Single substitutions in a minibinder against a probable enoyl-CoA hydratase

The binder covers a patch of β-strands and an adjoining loop on the target, a bacterial protein annotated as probable enoyl-CoA hydratase 1. This surface mixes nonpolar side chains with acidic, basic and small polar ones. All structures and binding effects described here are computed, and confirming them would take experiments.

Target sequence: MSYLYNPKGFYLEDYEIGREYTSQGRTITEADVVNFAGVSGDFNPLHTDEEFGKANQFGKRIAHGALGFIISNGLNNQMGIAEGTTIAFIECTVKYTAPLLIGDTVHIVVIPTEVIHSSKPGKGILKQLVKLVNQDERVIMESNQTLMVKSRV

Starting binder, 92 residues: PNRSQAIGPDALSHKDYEHGGYKYVAAIARMEDAAAGYGPLVARVHRQSLEDLNDWTLVYAMVDDNEDGIDENSQDDLEAAMRRAFNAYLAQ

Here is the predicted structure of the unmutated complex.
């Protein structure tokens, strides 16, 4: 007996260069920050000590920049466009442009920048820009990403 | 972009084509995001606008994923790769 797994992700040909694909929102909680500290081992008081945070330029604790990055990956999958058709995450850059705060509600915008076909059928290269954006439309993080994606031809 | 921008500063070679009343330029370069010296060669095909001769539009890009690879020091290999990309564009 087998379970039917039939994801509806985008094949390489489905991505439109320059089009903005927007995710649903996700609110960042203290639990997210605590869990990430536990998994990462990064207990820097910037993220874990509210009295330390009161003294910083943000007046409160900030989430790890890397937590923002992994949440963006989760949102990309939850949109459905990458599911079942993204073969590999090859490389990326990550630029942090504003702090991520507990209580922020974030979403991502995915913008394909290049499609490179392959001489071998069934796959190709997608380059995309991903922005993590908060409730005030402030960009928290930008990531230029290179992915291997299934193609129909 | 204009023709020079379409070719790009890092192109190893380029070749002009004509088809269906349009002019094209194919350019081949190493993919800049790959590990230094080890990334695949990408052939990119641009088509000249009939309305603005300085405007070229990317219409196709392709890597050759075969095990033998392309000898980047061989003009014949580079031209064959660009020809394969152009032919792939026409076949789609």
């Amino acid at each position: 007996m087998s379970y039917l797994y039939n994801p509806k992700g985008f094949y390489l040909e489905d991505y439109e260069i320059g089009r903005e694909y927007t995710s649903q929102g996700r609110t960042i909680t203290e639990a997210d920050v605590v869990n990430f500290a536990g998994v990462s081992g990064d207990f820097n008081p910037l993220h874990t000590d509210e009295e330390f945070g009161k003294a910083n330029q943000f007046g409160k604790r900030i989430a790890h920049g890397a937590l923002g990055f992994i949440i963006s990956n989760g949102l990309n999958n939850q949109m459905g466009i990458a599911e079942g058709t993204t073969i590999a995450f090859i490389e990326c850059t990550v630029k942090y442009t504003a702090p991520l705060l507990i209580g922020d509600t974030v979403h991502i915008v995915v913008i394909p920048t290049e499609v490179i076909h392959s001489s071998k059928p069934g796959k190709g290269i997608l380059k995309q820009l991903v922005k993590l954006v908060n409730q005030d439309e402030r960009v928290i993080m930008e990531s230029n990403q290179t992915l291997m994606v299934k193609s129909r031809v | 972009p204009n023709r020079s921008q379409a070719i790009g500063p890092d192109a190893l070679s380029h070749k002009d084509y004509e088809h269906g009343g349009y002019k094209y330029v194919a350019a081949i370069a190493r993919m800049e995001d790959a590990a230094a010296g080890y990334g695949p060669l990408v052939a990119r095909v641009h088509r000249q606008s009939l309305e603005d001769l300085n405007d070229w539009t990317l219409v196709y890009a392709m890597v050759d994923d075969n095990e033998d690879g392309i000898d980047e020091n061989s003009q014949d290999d580079l031209e064959a790769a660009m020809r394969r990309a152009f032919n792939a564009y026409l076949a789609q």

In the starting model, Ala61 and Val63 in the binder's fourth strand form backbone hydrogen bonds with target His117, and Val63 also bonds with target Ser119. Both lie against target Ile116, as does binder Val42. Binder Arg44 and Asp33 form salt bridges with target Glu114 and Lys127, respectively. Each round makes one substitution in the running best, which is initially the starting binder.

Round 1. Swapped into the running best, A61L is predicted to impair binding. Binder Ala61 rests against target Ile116 while its backbone pairs with target His117. With leucine, the binder cannot be placed reliably on the target, so there are no new contacts to compare. A plausible reading is that the closely paired strands leave little room for more than a methyl group. Alanine stays.

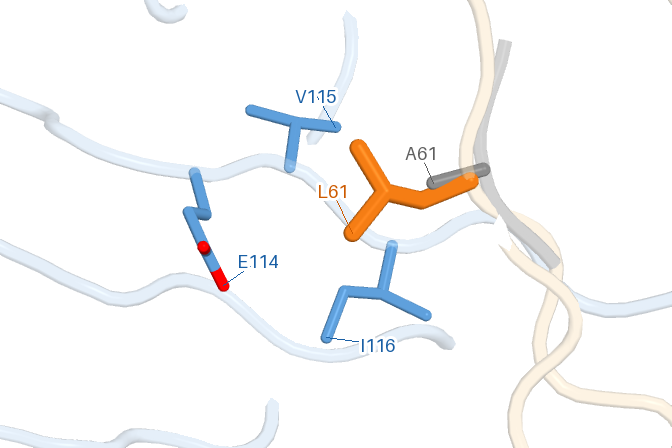
A61L beside target Glu114, Val115 and Ile116, with the old side chain in gray, the new one in orange and target residues in blue. The close-ups each come from a single predicted structure, whose polar contacts are dashed; a bond that most other predictions lack is treated as absent in the text.

Round 2. The A34L form of the binder is predicted to grip the target about as tightly as the running best. Ala34, in the binder's second helix, only grazes target Glu91, whereas leucine reaches target Ile90 and Thr146. The site appears to have room for a larger side chain, but the added nonpolar contact brings no clear benefit, and the substitution is not kept.

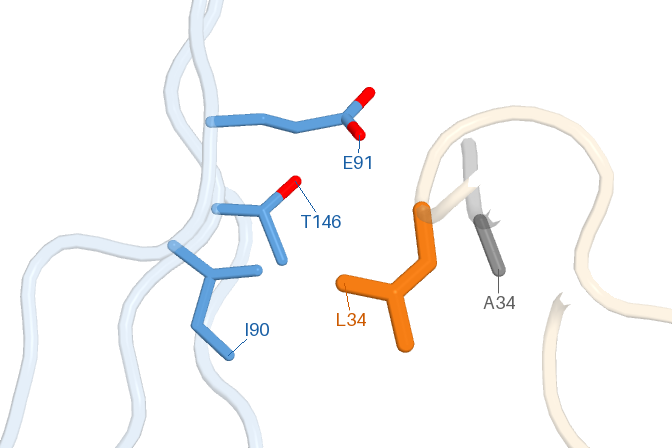
A34L with target Ile90, Glu91 and Thr146.

Round 3. The computed consequence of V42Y is weakened binding. Val42, in the binder's third strand, makes hydrophobic contact with target Ile116, and the tyrosine variant yields no dependable model of the complex. The long aromatic side chain may be too large for a space that suits compact valine. The running best is unchanged.

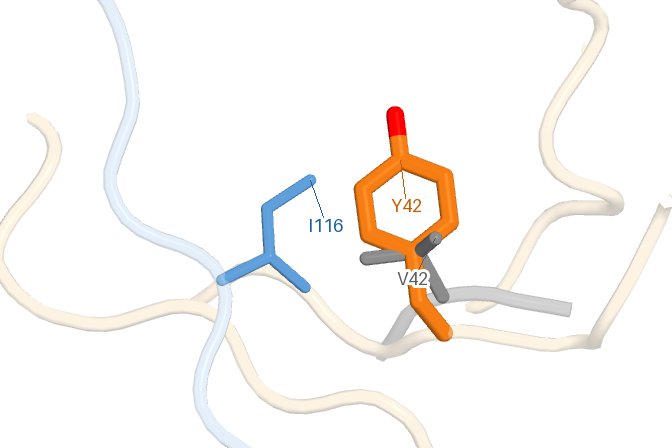
V42Y next to target Ile116.

Round 4. The R84Q variant's modelled grip on the target is hardly tighter or looser than before. Arg84, in the binder's third helix, has no consistent contact with the target at this stage, and glutamine only brushes target Ser119. With neither side chain much engaged, losing the positive charge seems to matter little. Arginine is retained.

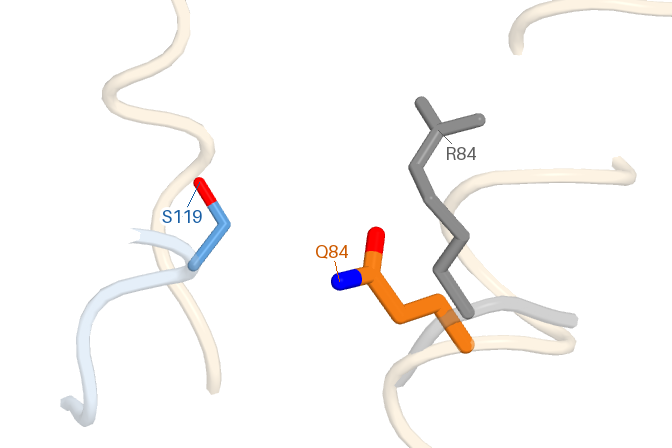
R84Q with target Ser119.

Round 5. With R44K, affinity for the target is expected to decrease. Arg44, in the binder's third strand, forms a salt bridge with target Glu114 despite lying near the like charge of target Lys127. Lysine keeps the positive charge, yet the binder's position on the target becomes uncertain. Charge alone therefore seems insufficient, and arginine's longer reach and broad hydrogen-bonding group may be needed. Arg44 stays.

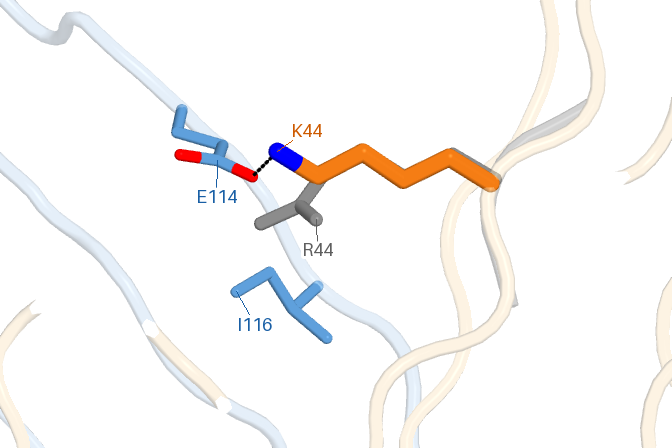
R44K near target Glu114 and Ile116.

Round 6. Introduced into the running best, L58Q greatly boosts predicted binding. Leu58, in the binder's fourth strand, makes no lasting contact with the target, whereas glutamine forms a hydrogen bond with target Glu114. Its amide can donate a hydrogen bond to a carboxylate, which leucine's side chain cannot, so the gain probably comes from giving Glu114 a polar partner alongside binder Arg44. L58Q is carried forward.

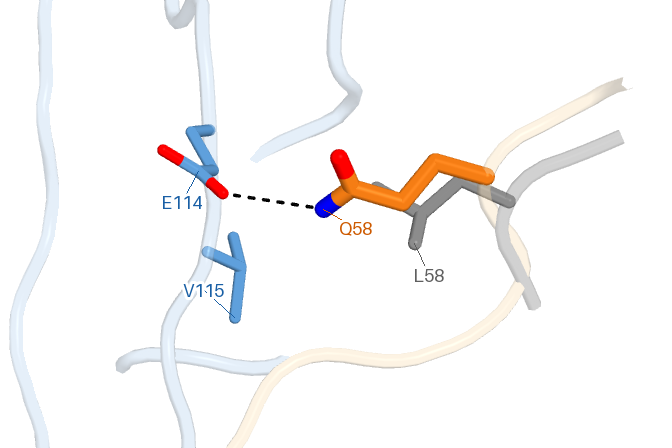
L58Q beside target Glu114 and Val115.

Round 7. The D64F form is predicted to hold the target more tightly. Asp64, at the end of the binder's fourth strand, has only glancing contact with target Ser119, while phenylalanine settles against it. Binder Met62 also comes to rest on Ser119, and binder Asp68 gains a hydrogen bond to it. Binder Asp65 gains a salt bridge with target Lys120, but gives up its packing there and its hydrogen bonds to target Ser118 and Ser119. The broad ring may seat the target loop better, although its own contact cannot be separated from these shifts. D64F joins L58Q in the running best.

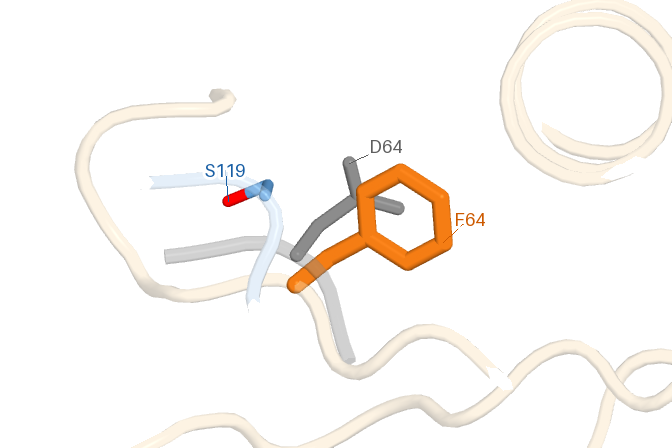
D64F with target Ser119.

Round 8. The predicted consequence of A61Y is severely weakened binding. Binder Ala61 still sits against target Ile116 and pairs with the backbone of target His117, but with tyrosine no trustworthy bound arrangement emerges. As with leucine, the likely difficulty is bulk at a point where the two backbones must approach closely. The substitution is dropped.

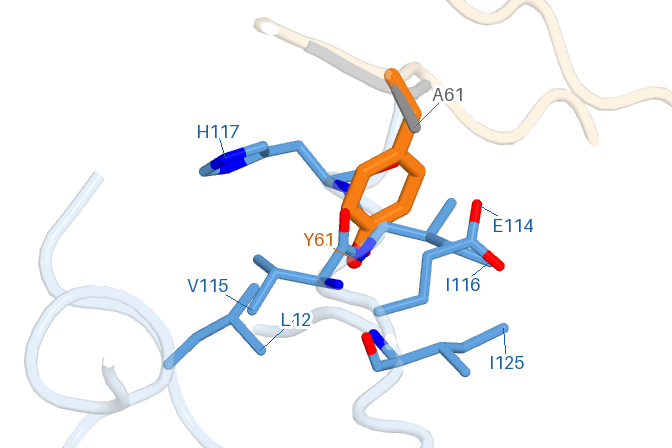
A61Y laid onto the earlier design's pose, with target Leu12, Glu114 to His117, and Ile125.

Round 9. The D68Q variant's computed grip is about the same as before. Asp68, in a binder loop, has a hydrogen bond to target Ser119 and a salt bridge with target Lys120. Neutral glutamine preserves the hydrogen bond, and neighboring binder Glu67 takes over the salt bridge, which may explain why the lost charge is tolerated. The running best keeps Asp68.

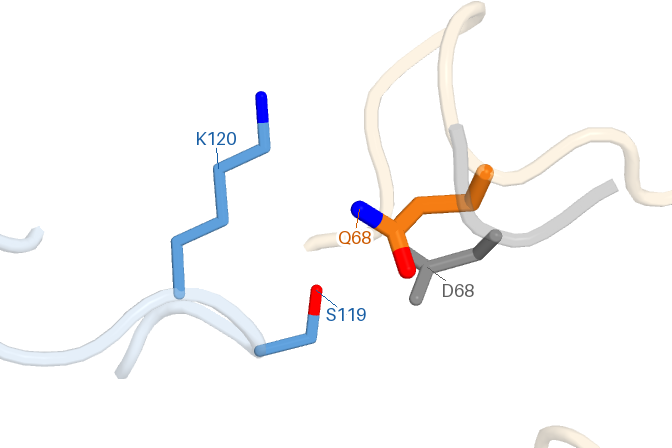
D68Q near target Ser119 and Lys120.

Round 10. In the event of M62N, affinity is expected to fall sharply. Met62, in the binder's fourth strand, lies against target Ser119, while the shorter, polar asparagine contacts target Ser118 instead. Binder Val63 loses its backbone hydrogen bond with Ser119, and binder Phe64 no longer rests there. Binder Arg84, by now bonded to the backbone of Ser119, trades that bond for a different one to the same residue, and binder Glu67 gains a salt bridge with target Lys120. Methionine seems to help hold the end of the strand pairing in place, and it is retained.

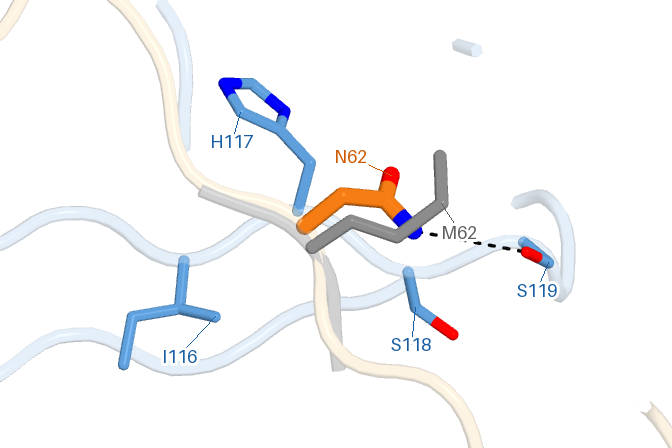
M62N alongside target Ile116, His117, Ser118 and Ser119.

Round 11. Placed in the running best, D65T does not appreciably alter predicted binding. Asp65, in the loop after the binder's fourth strand, forms a salt bridge with target Lys120, and threonine replaces this with simple packing against the same lysine. Salt bridges between surface loops often add little because water competes for both charges, which may be the case here. Aspartate stays.

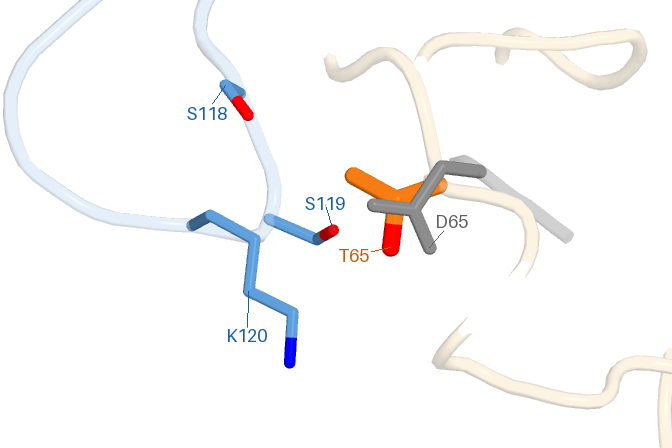
D65T with target Ser118, Ser119 and Lys120.

Round 12. The A61L form, now made in a binder carrying L58Q and D64F, is predicted to grip far less tightly than the running best. Alanine's contacts with target Ile116 and His117 again give way to a complex that cannot be modelled with confidence. The gains elsewhere on the strand apparently do not make room for a larger residue, and Ala61 remains.

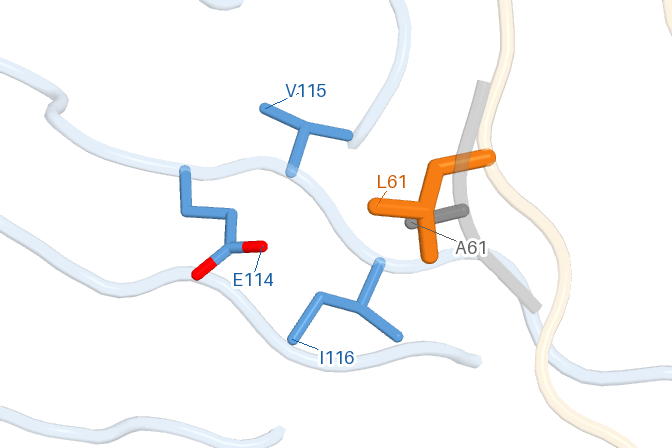
A61L with target Glu114, Val115 and Ile116.

Round 13. The modelled consequence of F64E is weakened binding. Binder Phe64 lies against target Ser119, which glutamate scarcely reaches. Binder Arg84 loses its hydrogen bond to the Ser119 backbone, while binder Asp65 gains packing against target Lys120. Binder Asp33 also loses its bonds to target Lys127 and Thr146, a change the local contacts do not explain. Both acidic residues seen at position 64 rank below phenylalanine, suggesting a preference for a broad, uncharged side chain. Phe64 is kept.

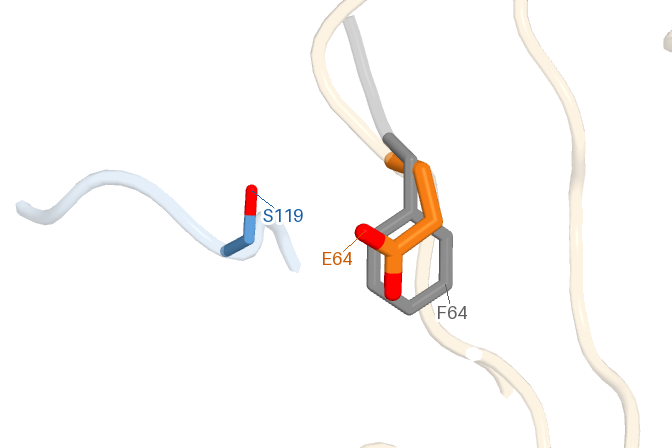
F64E next to target Ser119.

Round 14. The R44Y variant's predicted grip is much looser than before. Tyrosine touches target Glu114 and forms a hydrogen bond with it, but the salt bridge from binder Arg44 is gone, and binder Gln58 loses its own hydrogen bond to Glu114. A neutral ring thus seems a poor replacement, both removing the charge pairing and disturbing a neighbor. The substitution is not kept.

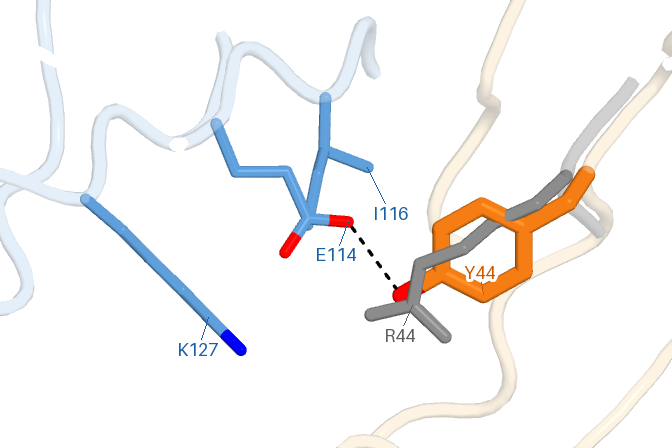
R44Y among target Glu114, Ile116 and Lys127.

Round 15. With G37Q, affinity is expected to increase. Gly37, in the binder's second helix, has no regular contact with the target, and glutamine only skims target Ile90. Nearby, binder Ala34 gains packing and a backbone hydrogen bond with target Glu91, and binder Met31 shifts from target Ile125 to Ile116. The glutamine's own contact hardly explains the result. Glycine tends to destabilize helices, so replacing it may steady this one against the target. G37Q is carried forward.

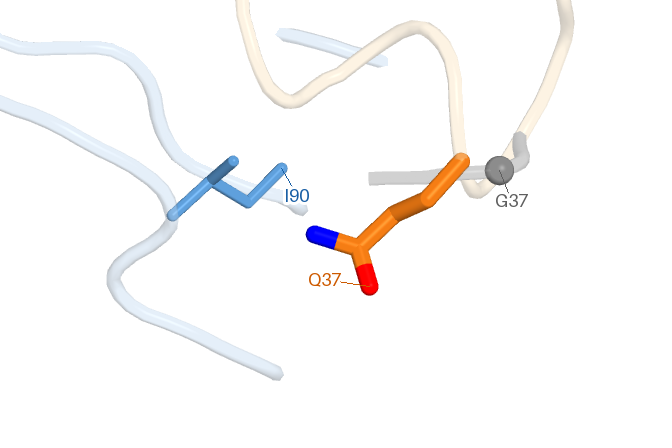
G37Q with target Ile90.

The best design overall combines G37Q, L58Q and D64F. It ranks far above the starting binder in predicted binding, and its interface is modelled with confidence.

Final sequence: PNRSQAIGPDALSHKDYEHGGYKYVAAIARMEDAAAQYGPLVARVHRQSLEDLNDWTQVYAMVFDNEDGIDENSQDDLEAAMRRAFNAYLAQ

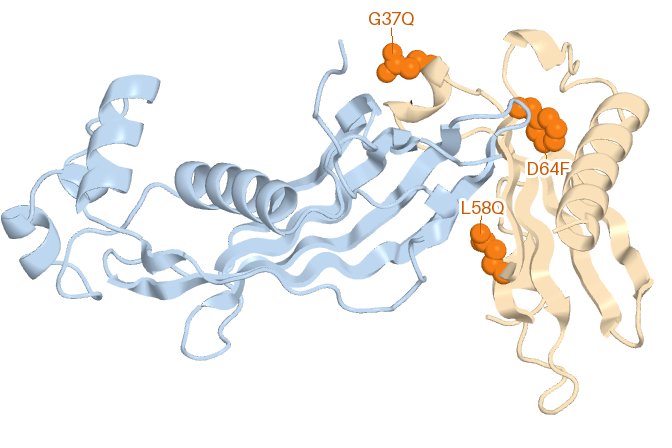
The whole final complex, with the target in pale blue, the binder in pale orange and the side chains introduced by G37Q, L58Q and D64F as orange spheres.

The predictions favor a binder that pairs a strand with the target backbone at His117 and Ser119 and surrounds target Ile116 with nonpolar side chains. Binder Ala61 and Val63 do both jobs, with Val42 and Met31 adding to the packing. At target Glu114, they favor arginine at binder position 44 together with a hydrogen-bonding glutamine at 58. Against target Ser119, they favor sizeable nonpolar residues, methionine at 62 and phenylalanine at 64.

Elsewhere in the final model, binder Glu32 and Asp33 pair with target Lys127, and binder Tyr38 covers target Ile90 and Met148, although none of these positions is varied. Glutamine is preferred to glycine at helical position 37, and binder positions 34, 65, 68 and 84 tolerate the substitutions tried without benefiting. The choices to avoid for predicted binding are leucine or tyrosine at 61, tyrosine at 42, lysine or tyrosine at 44, a short polar residue such as asparagine at 62, and an acidic side chain at 64.